Mutating a minibinder against a Mycobacteriales glycosyl transferase family protein

The target is a glycosyl transferase family protein from Mycobacteriales.

Target sequence: MTEDAARPLVVVTVTYSPGAHLDRFLASLSLATDRPVKVIMADNGSTDGAPEQAEKRYPNTHLLPTGSNLGYGSAVNRGARQISDAECSEFFIVANPDVQWGPHSIDLLLDAAQRWPRAGRRREC

Starting binder sequence: PPDAPERITVLLPDQFEPVAAYAVVEDGGEMRLERVPIERNDDGSYSFELPRRALAWILLPRRR

Predicted starting complex, target first:
Amino acid sequence: MTEDAARPLVVVTVTYSPGAHLDRFLASLSLATDRPVKVIMADNGSTDGAPEQAEKRYPNTHLLPTGSNLGYGSAVNRGARQISDAECSEFFIVANPDVQWGPHSIDLLLDAAQRWPRAGRRREC
Amino acid sequence: PPDAPERITVLLPDQFEPVAAYAVVEDGGEMRLERVPIERNDDGSYSFELPRRALAWILLPRRR
């Protein structure tokens, strides 16, 4: 059995002609977290070619056409259906494609979020 | 027109249940979390409202 050494952090982004923001968003993810990342671009009908070029440039980034300009929530649901049990690493992240992540920013946020379940009333995770 | 929060409804895979949801907001150049309440809908989906400042959101699913 081939063992996957780490489960990727799954990030969904809803794209609709995001322009140059998308490349900056994707490039910043490697600075934001040390975890391996899988990106799903739930694309609501972009006409600028940016999602297609991003999929070619970033091997961890996958284009999921939604077929039309759905609402934000519907596009997110299409992306969420791509998450298998083996890929979920305790977190599901959705981010706008115009976000540029700072260094370690995702890891710091996940640490903060994880401490809330440990500090709360429930300890079984 | 008035600014209203964005209502998000998601349907997670059947084996997961969310324990918490967070909005990611930028404040003073730093990202931080705001916990948001989760509503469970009759059809098994989950809803929450993001502040209009949210750049992203994070869901903590728990495996059933």

All the structures and binding effects described here come from computation, not from measurement.

Trial 1 makes the binder mutations F16→R, L55→Y and I58→W, and the variant ranks far lower than the starting design, which remains the parent sequence. In the parent, loop residue F16 rests on target C88. On the binder's sixth strand, L55 shares backbone hydrogen bonding with target N96, and I58 lies against target I93 and L110. The variant cannot be placed reliably, so there are no new contacts to read. A charge at 16 or a bulky ring at 58 could disturb nonpolar packing, but their effects cannot be separated here.

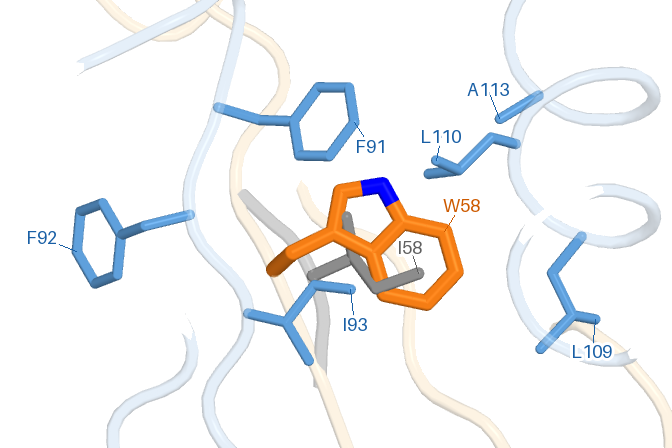
Binder I58→W near target F91, I93 and L110, with the old side chain in gray, the new one in orange and the target's residues in blue. Throughout, dashed lines are the polar contacts of just the one model drawn; the text goes by what most predictions agree on, which may be fewer bonds.

Trial 2 combines L11→N, I58→F and L60→I, with about the same predicted binding, so the parent sequence stays. The hydrogen bond from binder position 11 to target N77 survives, as suits a bond made through the backbone. F58 keeps target I93 and L110 and also reaches F91 and A113, while I60 holds target F91 but lets go of P117. Gain and loss may cancel, or this hydrophobic patch may simply accept either set of side chains.

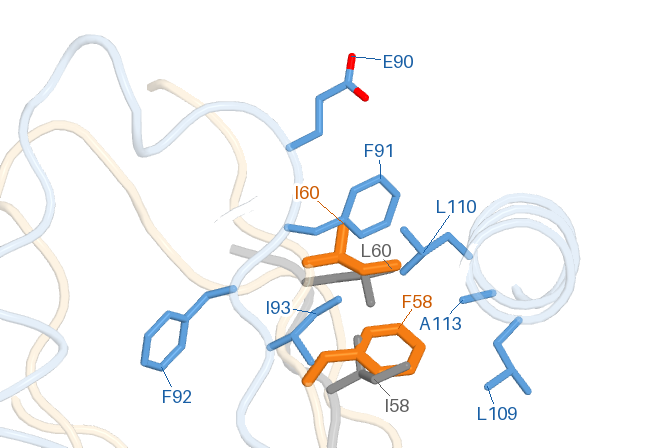
Binder I58→F and L60→I beside target F91, I93, L110 and A113.

With E6→V, A56→I and R62→H, trial 3 is predicted to bind much worse. Binder position 6 only grazes target Y72 with either residue, and 62 has no lasting partner. A56, on the sixth strand, sits against target A95 and W101. Isoleucine keeps both and adds V99, and binder P61 picks up target C88. However, binder M31 loses target W101, L33 loses target L109, and L55 gives up a hydrogen bond to target N96. The branched side chain may be wedging the surfaces apart, though this trial does not isolate it.

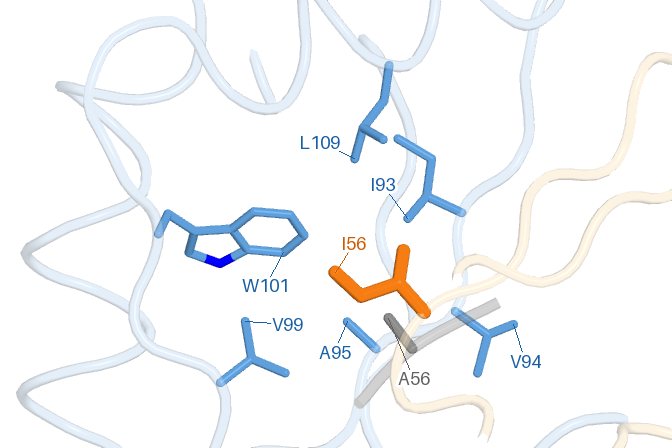
Binder A56→I with target A95, V99 and W101.

Trial 4, P1→N, leaves the ranking essentially level and is not kept. Neither proline nor asparagine at the binder's N-terminus makes a persistent contact with the target, which fits the lack of effect.

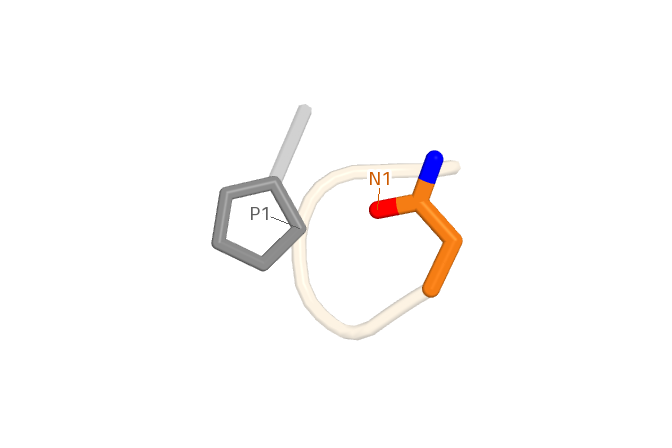
Binder P1→N, with the old binder overlaid on the new pose and no target residue near enough to draw.

In trial 5, P13→V lowers the rank. The binder's loop proline brushes target A80 and I83, and valine is just as loosely placed, near target I83 and D85. The clearer losses lie elsewhere, in hydrogen bonds from the backbone of binder T9 to target N77 and from that of binder L55 to target N96. Proline restricts its own backbone, so it may help by holding the loop in shape.

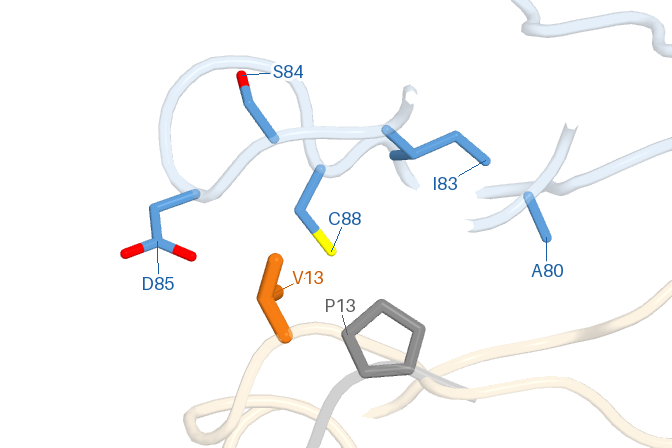
Binder P13→V near target A80, I83 and D85.

Trial 6 brings together P1→N, R35→Q and A54→S, and this design is predicted to bind far better. Binder position 1 still has no partner, and 54 only skims target N96 before and after. On the third strand, R35 lies against target W116, whereas Q35 makes glancing contact with target P117, R118 and A119. New packing appears at a distance, with binder Q15 on target C88 and binder P61 on target S89. Removing a positive charge near target R118 might help, but the contacts do not really account for so large a gain. All three mutations pass into the parent sequence.

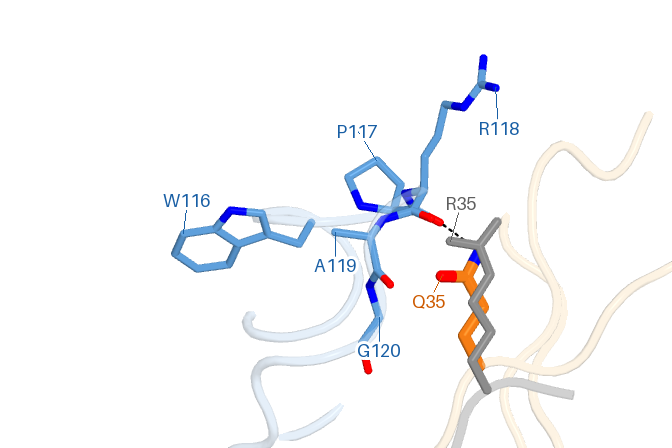
Binder R35→Q alongside target W116, P117, R118 and A119.

Trial 7 makes A56→I alone, and it ranks far below the new parent sequence. Where alanine fits against target A95 and W101, isoleucine is left with faint contact to target I93 and V94, and the binder shifts. Binder L12, Q15 and M31 come away from target F92, C88 and W101 respectively. The M31 contact also disappears in trial 3, which suggests that position 56 has too little room for isoleucine unless the surrounding interface gives way.

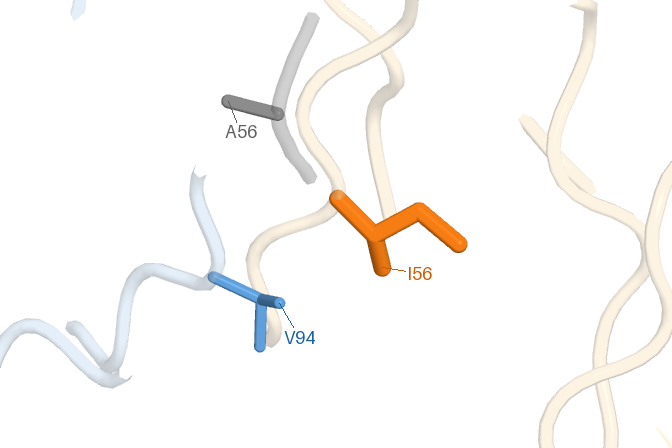
Binder A56→I near target V94, with the old binder superimposed on the new pose.

For trial 8 the mutations are P13→N, F16→V and W57→Y, and predicted binding is much worse. In the parent, binder P13 rests on target I83 and C88, and F16 on target C88 and F92. N13 merely brushes target D85, and V16 finds no stable partner. Binder W57 hydrogen-bonds to target Y72 and covers V76, F92 and V94, but the smaller tyrosine retains only the packing and backbone pairing with V94. Binder L12, Q15 and P61 lose contacts too, and a new hydrogen bond from binder R63 to the backbone of target D85 does not compensate. Lost hydrophobic coverage is a likely cause, with each mutation's share unknown.

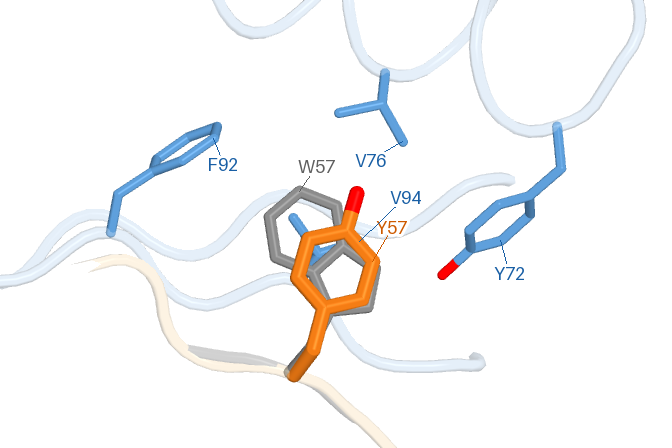
Binder W57→Y among target Y72, V76, F92 and V94.

Trial 9 introduces E34→V and ranks far higher. Neither residue at this third-strand position holds any contact with the target, so the effect appears indirect. The neighbouring binder Q35 now lies on target W116, while binder P13 gains target A80 and binder P61 gains target C88. Valine favors β structure more than glutamate does and may steady the sheet that presents the contact residues, although losing the charge could also matter. V34 joins the parent sequence.

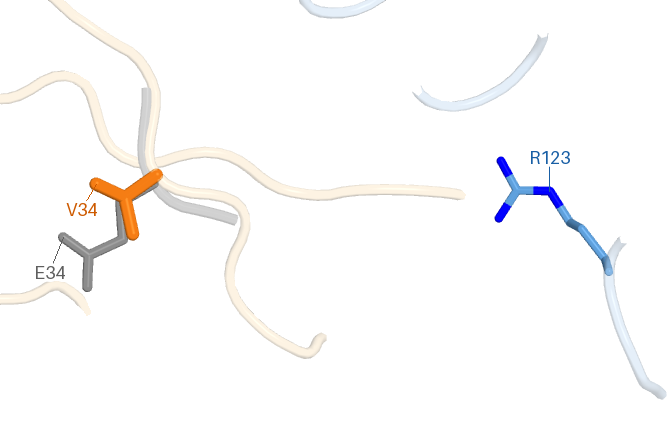
Binder E34→V with target R123.

Trial 10, carrying I8→M, V10→E and L59→K, is predicted to bind far worse than this updated parent. On the binder's first strand, I8 leans on target Y72, and V10 lightly meets V76, N77 and A80 of the target helix. Binder L59 both pairs with the backbone of target F92 and packs against that residue. No dependable pose emerges for the variant. Plausibly, glutamate and lysine are costly to strip of water on this largely nonpolar face.

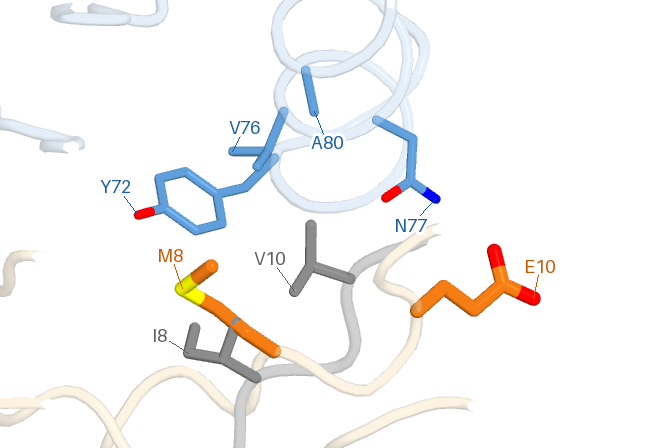
Binder V10→E and I8→M by target Y72, V76, N77 and A80, with the variant overlaid on the earlier design's pose.

P13→D, F16→Y and L55→M make up trial 11, which falls far below the parent sequence. The parent's loop sets P13 against target A80 and I83, and F16 against target I83, C88 and F92, while L55 pairs with the backbone of target N96. The variant's placement is too uncertain to compare. Aspartate and the tyrosine hydroxyl both add polarity to a hydrophobic cluster, which may be the trouble, but methionine cannot be excluded.

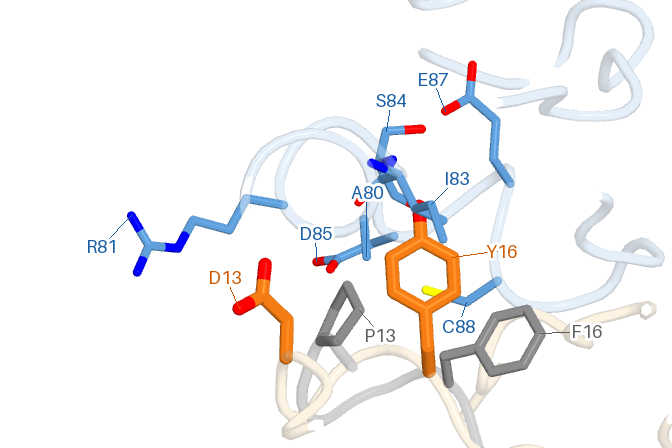
Binder F16→Y and P13→D near target A80, I83, D85 and C88, with the variant placed on the earlier design's pose.

Trial 12 tests F16→L, L55→W and L60→Y, and the prediction is for much worse binding. The mutations remove the binder ring that meets target I83, C88 and F92, and enlarge both the residue paired with target N96 and the one lying on target F91. Without a trustworthy model of the complex, underfilling at 16 and crowding along the sixth strand are only possibilities.

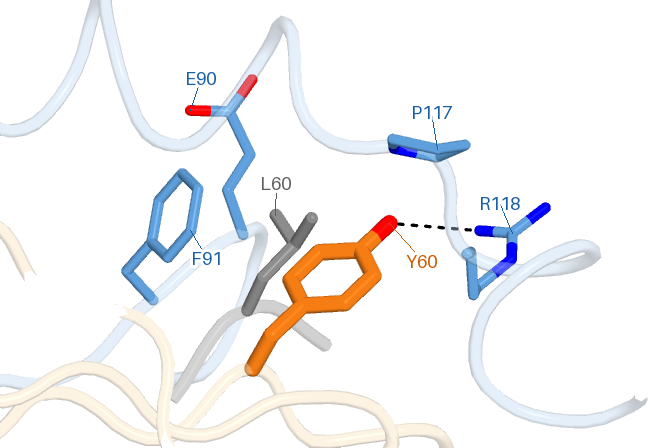
Binder L60→Y next to target E90, F91 and P117.

Trial 13 is L55→Y by itself, and it ranks lower. Tyrosine preserves the backbone pairing with target N96 and adds packing on target V99, while binder P13 slips off target A80. The extra local contact thus brings no net benefit, perhaps because it slightly alters how the rest of the binder sits.

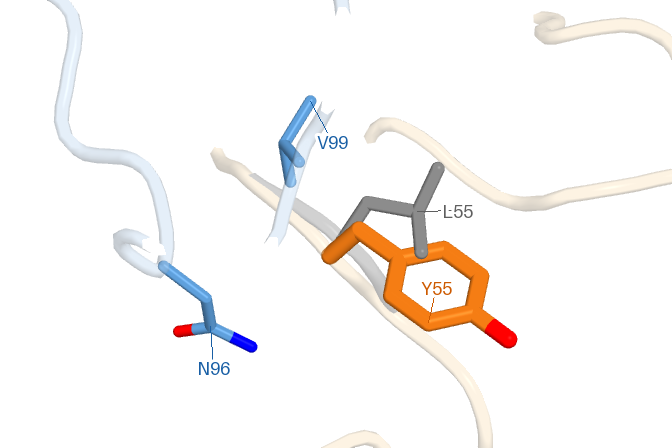
Binder L55→Y with target N96 and V99.

In trial 14, L12→S, I58→E and R63→G give far worse predicted binding. In the parent, binder L12 covers target F92, I58 nestles among target F91, I93 and L110, and R63 only skirts target S89 and Q114. The variant has no reliable docked arrangement. A carboxylate in the hydrophobic site at 58 is a natural suspect, given that phenylalanine is tolerated there in trial 2, but serine also takes nonpolar surface away from position 12.

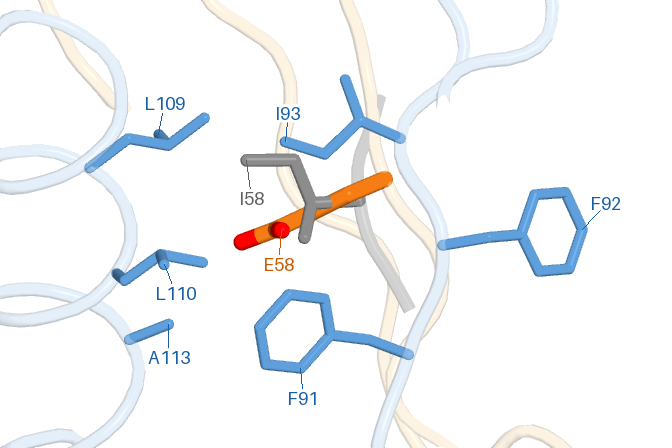
Binder I58→E facing target F91, I93 and L110.

Trial 15 makes P61→R, and the rank drops sharply. At the end of the binder's sixth strand, proline tucks against target C88, S89 and E90, whereas arginine settles on nothing. The binder moves, so that its E6, I8 and V10 gain packing on target Y72, V76 and A80 respectively, while its P13, Q15 and F16 lose target A80, C88 and I83. A compact residue seems to suit this corner better than a long, charged one.

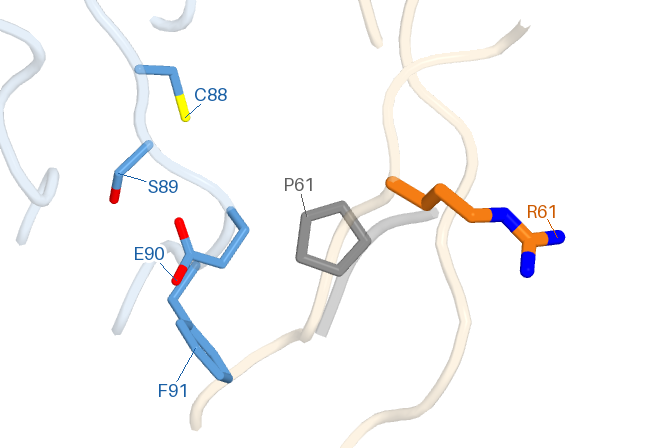
Binder P61→R beside target C88, S89 and E90.

Trial 16 applies Q35→E, L55→Q and P61→V, and the result is predicted to bind worse. Binder E35 no longer reaches target W116, and Q55 trades backbone pairing with target N96 for marginal contact with N96 and D98. V61 leaves target C88, S89 and E90 to pack and pair with target F92, which is the partner of binder L59 in the parent. The pose is different, possibly with a slipped strand register, so these contacts cannot be read as separate local effects.

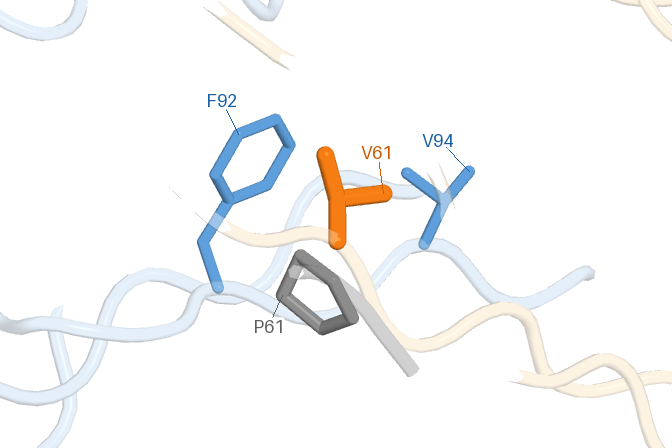
Binder P61→V near target F92 and V94, with the old binder overlaid on the new pose.

With L55→N, trial 17 ranks far lower. Locally little seems amiss, since asparagine keeps the backbone pairing with target N96, adds further hydrogen bonding to it and touches target V99. Binder Q15 also gains a hydrogen bond to target D85, and binder P61 reaches target F91 and F92. Against that, binder L12, P13 and Q15 lose their packing on target F92, I83 and C88. As with tyrosine, replacing L55 appears to loosen the loop across the interface, though the contacts do not show how.

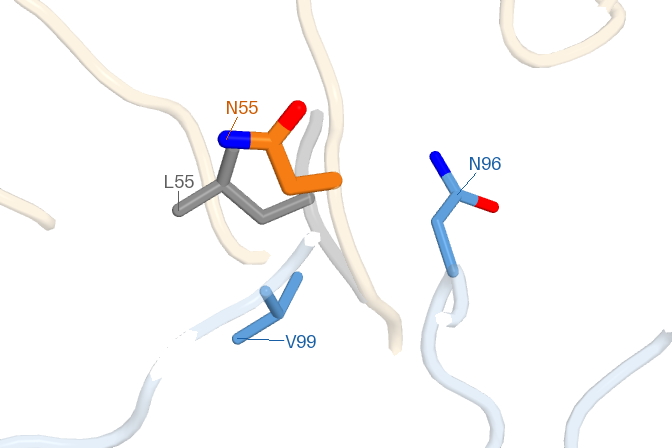
Binder L55→N with target N96 and V99.

Trial 18 makes F16→W, which is predicted to bind worse. Phenylalanine spans target I83, C88 and F92, while tryptophan keeps only C88 of these and adds D85. The pose shifts, and although binder P61 gains target F91, binder L12, P13 and Q15 lift off target F92, I83 and C88. The larger ring probably cannot occupy the same niche.

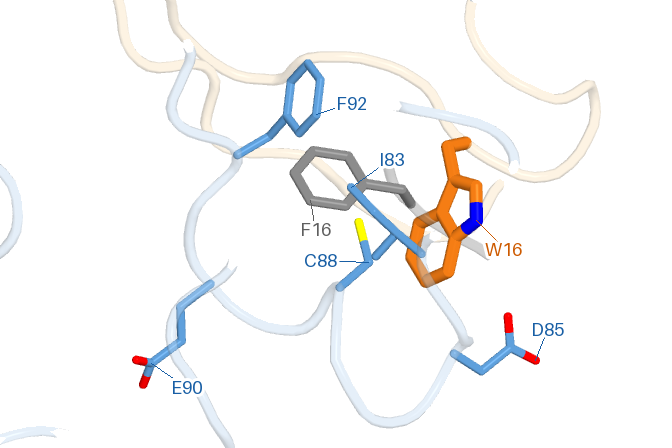
Binder F16→W among target I83, D85, C88 and F92.

The best design overall is that of trial 9, carrying P1→N, E34→V, R35→Q and A54→S. It ranks far higher than the start, and its interface is predicted with confidence.

Final binder sequence: NPDAPERITVLLPDQFEPVAAYAVVEDGGEMRLVQVPIERNDDGSYSFELPRRSLAWILLPRRR

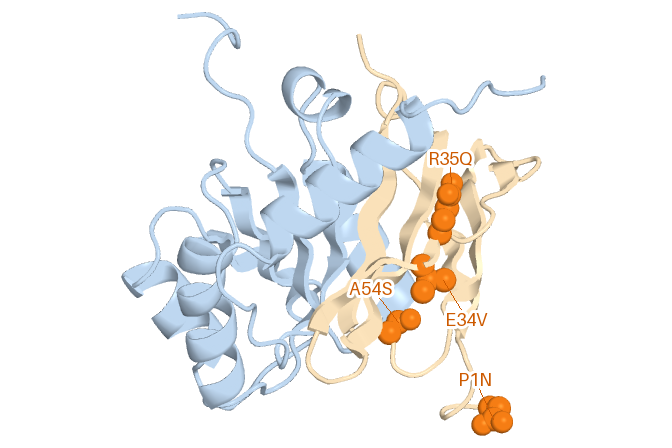
The whole final complex, with the target in pale blue, the binder in pale orange and the side chains that differ from the start as orange spheres.

For this target, the predictions favor a binder strand that pairs its backbone at 55, 57 and 59 with target N96, V94 and F92 and carries hydrophobic side chains on both faces. Along that strand they prefer leucine at 55, a small alanine at 56 against target A95, and proline at 61 against target C88 to E90. The best design also keeps tryptophan at 57, reaching target Y72, V76 and F92, and nonpolar residues at 58 to 60, although these positions are only ever changed in combinations.

On one flank, binder I8 meets target Y72, the backbone of L11 bonds to target N77, and the loop residues L12, P13, Q15 and F16 cover target A80, I83, C88 and F92. Proline is favored at 13 and phenylalanine at 16. On the other flank, binder Y22, V24, M31, L33 and Q35 offer a mostly nonpolar surface to target W101, L109, A113 and W116.

The predictions argue against extra bulk at binder positions 16 and 56, arginine at 61 and, less directly, charges in the hydrophobic patches. They also disfavor new local contacts that come at the expense of the loop's packing. What they reward is an intact core with changes at its margins: valine at 34, and glutamine at 35 together with serine at 54 and asparagine at 1.